Researcher: The target is a Holliday junction resolvase from Caudoviricetes: MANPNKRKGDAAERAVRDFLSLYHPTKKTRAGFEDDLGDVLADTPAGRLVVQVKDVASPKWKEWYTQLGNQVQVCTDHTENIPVLGGVIVHKYRGHANPENWHAVTQLGSFMELIRGAYEAGYEDGLRTD

The starting nanobody, numbered sequentially along its chain, is: QVQLQESGGGLVQAGGSLRLSCAGSGRTDGISFMAWFRQAPGKEREFVSSISLDGGRTVYRDSVKGRFTIARDNAANAVYLQMNSLKPEDTAVYYCAARPIASGYSYWGQGTQVTVSS

Modelled complex:
Amino acid sequence: MANPNKRKGDAAERAVRDFLSLYHPTKKTRAGFEDDLGDVLADTPAGRLVVQVKDVASPKWKEWYTQLGNQVQVCTDHTENIPVLGGVIVHKYRGHANPENWHAVTQLGSFMELIRGAYEAGYEDGLRTD
Amino acid sequence: QVQLQESGGGLVQAGGSLRLSCAGSGRTDGISFMAWFRQAPGKEREFVSSISLDGGRTVYRDSVKGRFTIARDNAANAVYLQMNSLKPEDTAVYYCAARPIASGYSYWGQGTQVTVSS
């Protein structure tokens, strides 16, 4: 019926969505949509985070980062008035069922800009008083 | 640190053309996308167009497709926005922005005013 690798990917995506939902409004993107918005979208106070979920043994970093960069851009186009914080790859840690223990991976330069974006969003919120 | 400087704004009659330029300086080797945004008085800033710096992939908001063209200067970390068939609703401050591959736009220029009169 279903491809076992596709079932593994779908289960990992649901696990990540459910975990992130404990912190932020989070949803899975629709399969088969024309625009690639990643696998999971989490709406943090600092902006929307695009999440790719990878349940595979061997990373394909160049392919994954290229896809993630394009997904962040597509998300920027679709969330006209919602800032996009950035993107991250969640790589399942084999043998660990709890997604909080899985790897959150990005490039170091992108990670520093994620931190800066979150700081700036929090500073702006602090300036907005009643 | 990345510094962005826009130029080329001005006053133009409806149906006319302008070409905006954005020059990047500083630590630009980590930048993967550059984009133009615009903000009209009393409105939220909105995306206009972007270009990926590794493959030249371009994206346009629907309202500017076919009228605006984003392009990269191969010799520099610079981008252009060629704006043709301008309409009064294109009046705004236009901002150049830049980002690495997996973050939102975090580097911004100071903006350049574009005014389209009828």

Modeller: All structures and changes in binding here are predictions, not measurements.

Researcher: The binder's Arg99, in CDR3, hydrogen-bonds to the target's Gly69 backbone and Gln73, and lies against Val72 and Gln73. Is R99M positive, negative or null for affinity?

Modeller: Strongly negative, by prediction. No reliable binding pose emerges. Methionine is long but cannot donate arginine's hydrogen bonds, which probably anchor the loop.

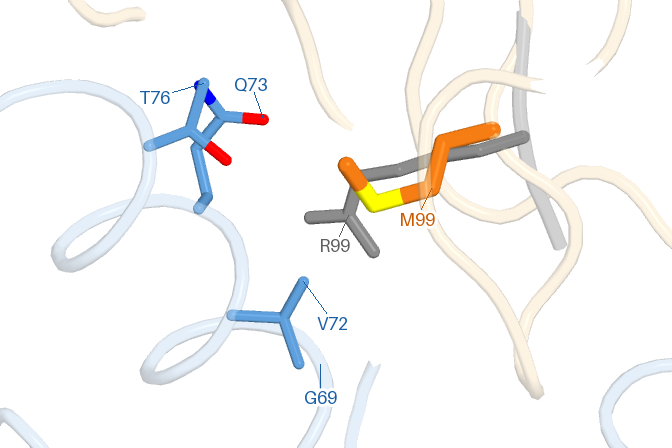
R99M overlaid on the starting pose near target Gly69, Val72 and Gln73, with the old side chain gray, the new one orange and target residues blue. Each close-up shows one of several predicted models, with close polar atoms joined by dashes; the discussion ignores those that don't recur across predictions.

Researcher: Pro100 in CDR3 touches the target's Ser110 and Glu113. If the binder acquires P100Y, which way does binding move?

Modeller: Upward, in the model, so this design becomes the template for further replacements. Tyr100 keeps both contacts and adds the target's Gly109, while framework Phe37 gains contact with the target's Thr76. The larger ring probably covers more of the helix surface.

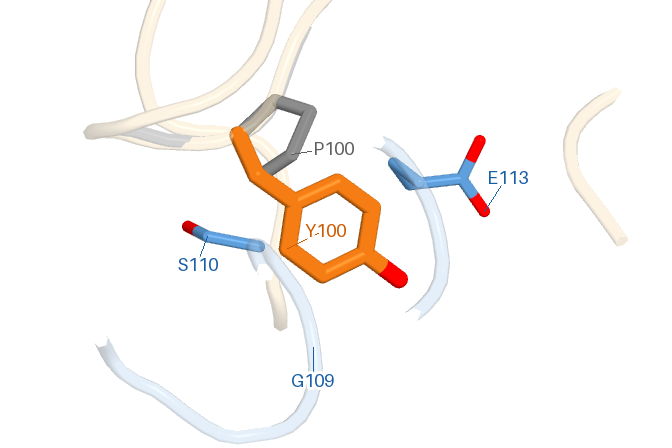
P100Y beside target Gly109, Ser110 and Glu113.

Researcher: Ser50 in CDR2 touches and hydrogen-bonds to the target's Gln73. Is binding lower or higher after S50G?

Modeller: Predicted binding is lower, so serine stays. Gly50 makes no lasting contact, and the binder's Ser103 loses touch with the target's Glu113. Removing the hydroxyl likely deprives the glutamine of a useful partner.

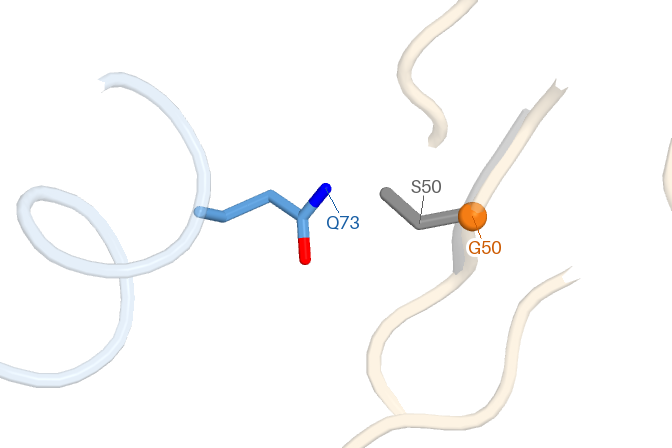
S50G beside target Gln73.

Researcher: Tyr107 in CDR3 rests against the target's Glu113 and hydrogen-bonds to it. Would you expect Y107F to help engagement?

Modeller: Yes, it is expected to help, and it joins the template. Phe107 still rests on Glu113, without the bond. The binder's Ser103 shifts from the target's Glu113 to Ser110, and binder Ser106 loses a backbone hydrogen bond to target Arg116. The ring seems sufficient, though these contacts don't explain the gain.

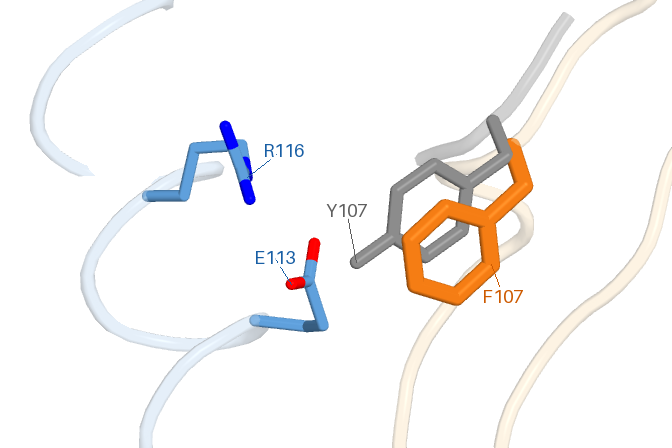
Y107F near target Glu113 and Arg116.

Researcher: Ile101 in CDR3 contacts the target's Tyr65 and Gln107. Is I101V an upgrade?

Modeller: No, more of a predicted sidegrade, and the template keeps isoleucine. Valine reaches both partners, so the extra carbon appears dispensable. Elsewhere, binder Ala102 gains contact with target Gly87, binder Ser106 regains its bond to target Arg116, and binder Ser103 leaves target Ser110.

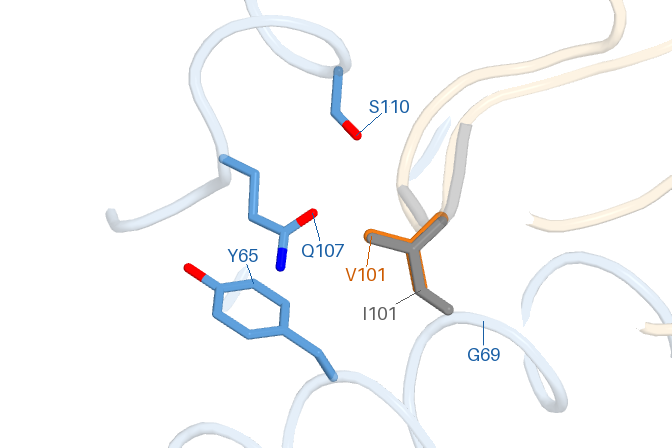
I101V near target Tyr65 and Gln107.

Researcher: Val59 in CDR2 only grazes the target's Gln73 and Asp77. How do you rate V59Y for affinity?

Modeller: Positive, as modelled, and it is carried forward. Tyr59 lies against the target's Gln73 and hydrogen-bonds to Asn70. The longer, aromatic side chain probably fills space that valine cannot reach.

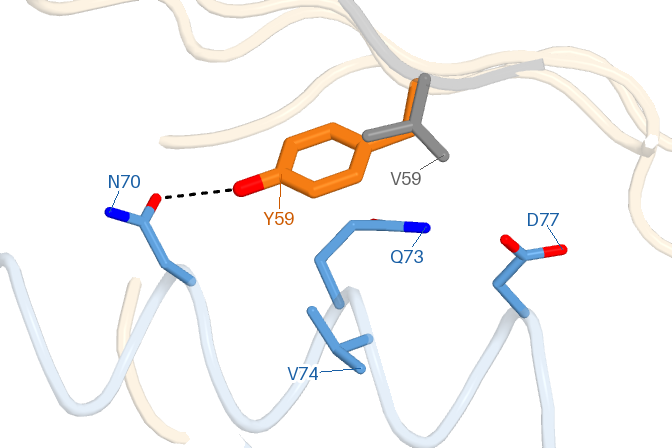
V59Y beside target Asn70, Gln73 and Asp77.

Researcher: The binder's Arg99 still bonds to the target's Gly69 backbone and touches Val72 and Gln73. Suppose the template acquires R99G: where does binding go?

Modeller: Sharply downward, the prediction says, with no dependable pose. Glycine removes the whole side chain and may loosen CDR3. Since methionine also fails, arginine's charged, hydrogen-bonding tip likely matters.

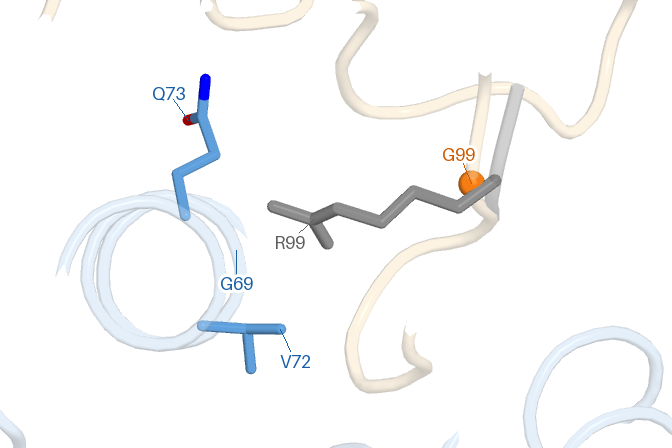
R99G near target Gly69, Val72 and Gln73.

Researcher: Phe33 in CDR1 covers the target's Gly69 and Gln73. Does F33Q leave binding lower or higher?

Modeller: Lower, as computed, so phenylalanine remains. Gln33 touches only Gln73, and binder Ile101 loses target Gln107. A flat ring probably fits the helix surface exposed at Gly69 better than a flexible, polar amide does.

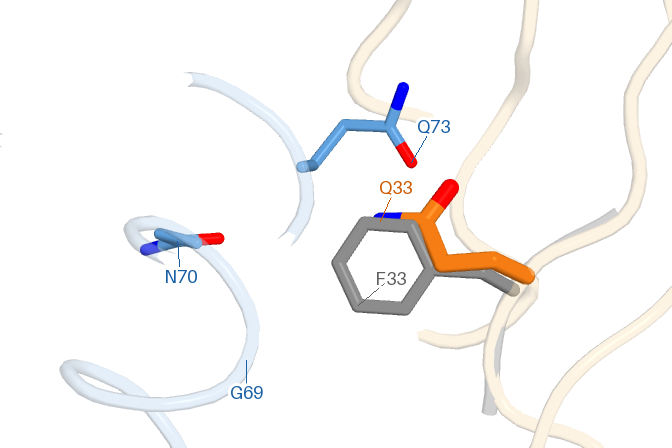
F33Q beside target Gly69, Asn70 and Gln73.

Researcher: The template's Tyr59 bonds to the target's Asn70 and leans on Gln73. Should Y59F help the binder engage?

Modeller: No, predicted engagement seems unaffected, and tyrosine stays. Phe59 contacts both residues without a hydrogen bond. That suggests the advantage over valine comes mainly from the ring.

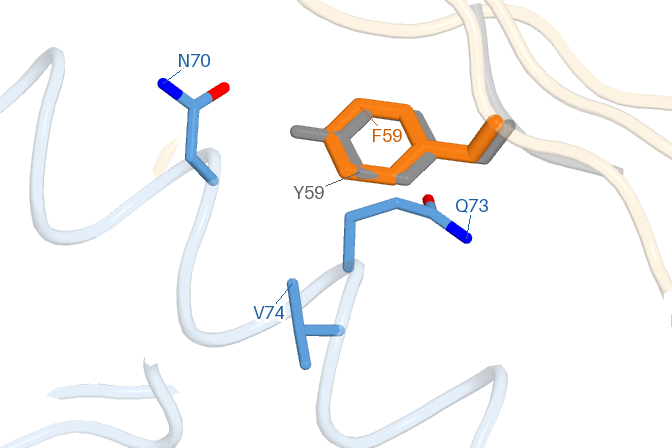
Y59F beside target Asn70 and Gln73.

Researcher: Ser106 in CDR3 sits against the target's Glu113 and hydrogen-bonds to it. Does S106I count as an upgrade?

Modeller: No, it is predicted to be a large downgrade, and the binder cannot be placed with confidence. A bulky, branched side chain may not fit here, although there are no trustworthy new contacts to confirm that.

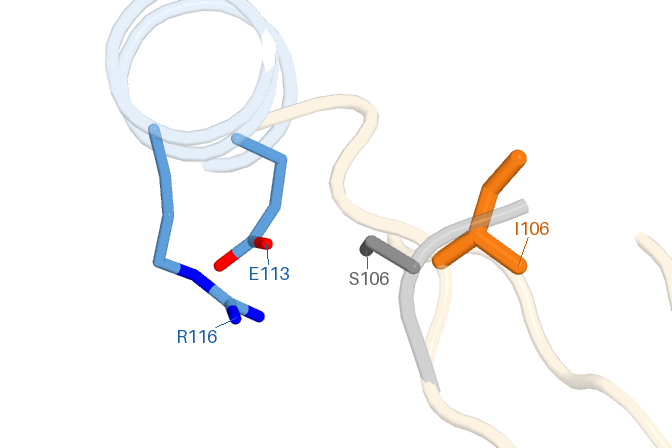
S106I overlaid on the template's pose near target Glu113 and Arg116.

Researcher: Tyr105 in CDR3 hydrogen-bonds to the target's Gln73 and lies across Gln73 and Thr76. Rate Y105I for affinity.

Modeller: Heavily negative in the prediction, with no convincing bound arrangement. Isoleucine has neither the broad ring nor the hydroxyl. Either loss could be responsible, and this design doesn't separate them.

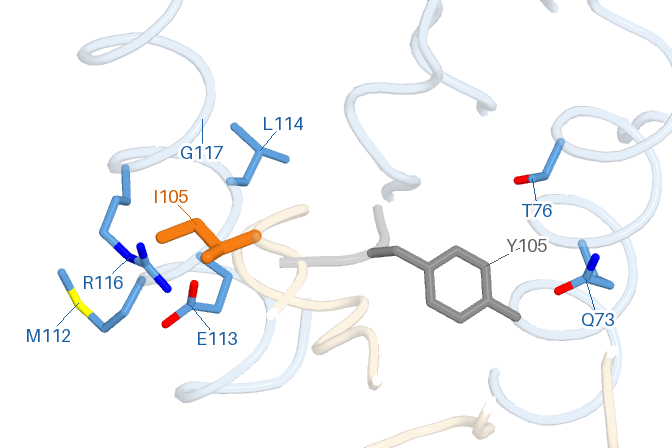
Y105I overlaid on the template's pose near target Gln73, Thr76 and Glu113.

Researcher: Gly104 in CDR3 shares a backbone-to-backbone hydrogen bond with Leu85, on a target strand. With G104L in the template, which direction does binding take?

Modeller: Steeply downward, by prediction. Leu104 touches Leu85, but the backbone bond is gone. Glycine probably permits a close approach or a backbone shape that leucine cannot manage, so it stays.

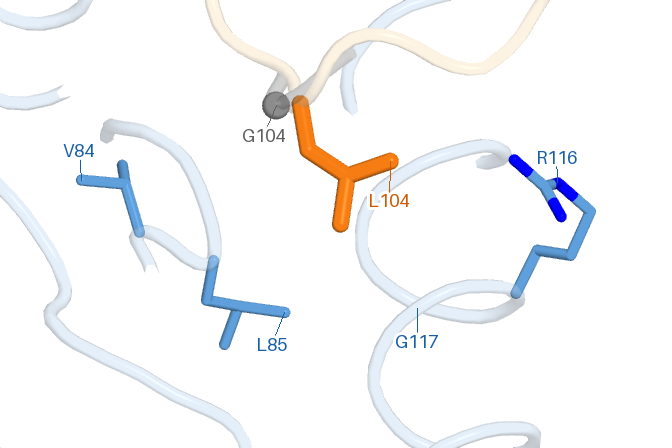
G104L near target Val84 and Leu85.

Researcher: The template's Phe107 rests on the target's Glu113. Is binding higher or lower with F107I?

Modeller: Modelled binding is lower. Ile107 has no consistent contact with the target. Both tyrosine and phenylalanine reach the glutamate, so a ring's shape and length seem to count for more than hydrophobicity alone.

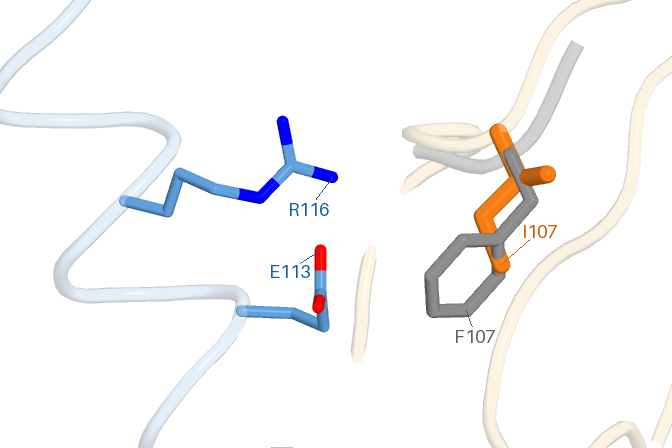
F107I near target Glu113 and Arg116.

Researcher: The template's Tyr100 spans the target's Gly109, Ser110 and Glu113. Do you expect Y100G to help?

Modeller: No, it is expected to hinder engagement severely. Gly100 holds none of those contacts. Binder Ile101 also loses target Gln107, and binder Tyr105 no longer lies against target Gln73. The ring may therefore support the surrounding loop as well as cover the helix.

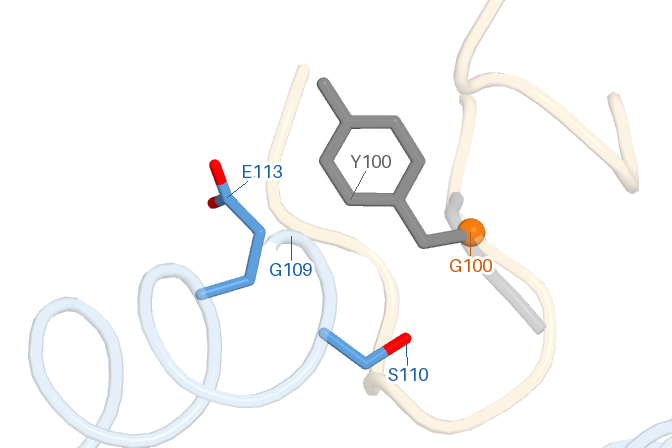
Y100G beside target Gly109, Ser110 and Glu113.

Researcher: Back at the binder's Ser106, which touches and bonds to the target's Glu113, is S106A an upgrade?

Modeller: No, it is computed as a sidegrade, so serine is retained. Ala106 still touches Glu113, and the hydrogen bond appears expendable. Set beside the isoleucine result, this points to small size as the main requirement.

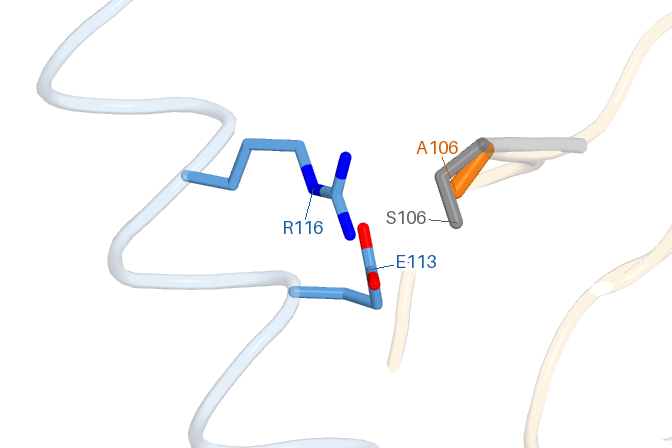
S106A near target Glu113 and Arg116.

Researcher: How does Y100D rate for affinity, replacing the binder's ring over the target's Gly109, Ser110 and Glu113?

Modeller: Very negative, as predicted, and no credible pose is found. Aspartate gives up the ring and would bring a negative charge close to Glu113, probably adding repulsion to the lost surface contact.

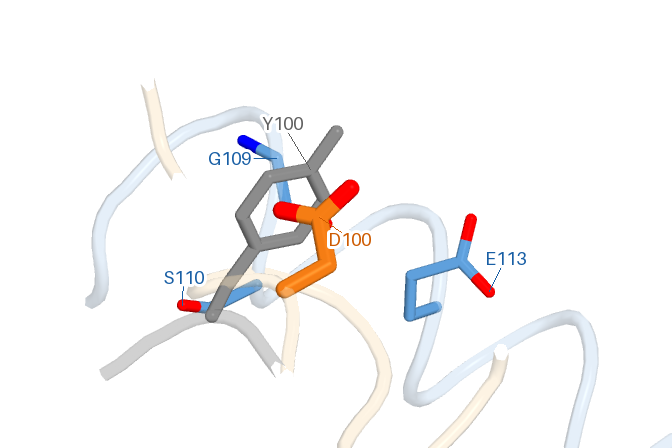
Y100D overlaid on the template's pose near target Gly109, Ser110 and Glu113.

Researcher: Which design comes out best overall?

Modeller: The template carrying P100Y, Y107F and V59Y. It is predicted to bind far better than the starting nanobody, with a confidently modelled interface. Its sequence is: QVQLQESGGGLVQAGGSLRLSCAGSGRTDGISFMAWFRQAPGKEREFVSSISLDGGRTYYRDSVKGRFTIARDNAANAVYLQMNSLKPEDTAVYYCAARYIASGYSFWGQGTQVTVSS

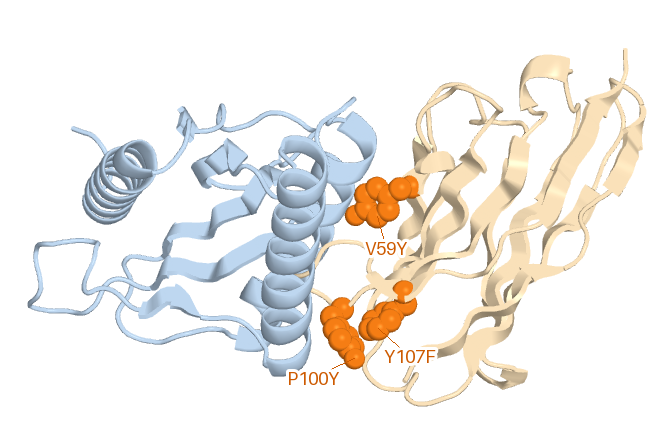
The final complex, with the target pale blue, the binder pale orange and the side chains from V59Y, P100Y and Y107F as orange spheres.

Researcher: What does this target want from a binder?

Modeller: The predictions favor a CDR3 that holds two helical patches and a strand. At the target's Gly69 to Thr76, they favor binder Arg99 for its backbone hydrogen bond and Tyr105 against Gln73. The other binder loops support these with Phe33, Ser50 and an aromatic ring at 59, where tyrosine and phenylalanine do about equally well.

At the target's Gly109 to Glu113, they favor binder Tyr100 and Phe107, with a small serine or alanine at 106. At the strand, they favor binder Gly104, whose backbone pairs with target Leu85. Binder position 101 accepts either isoleucine or valine.

The largest predicted penalties come from replacing the binder's Arg99 or Tyr105, adding bulk at 104 or 106, and putting glycine or aspartate at 100. Losing the rings at 33 and 107, or the serine at 50, costs less but is also disfavored.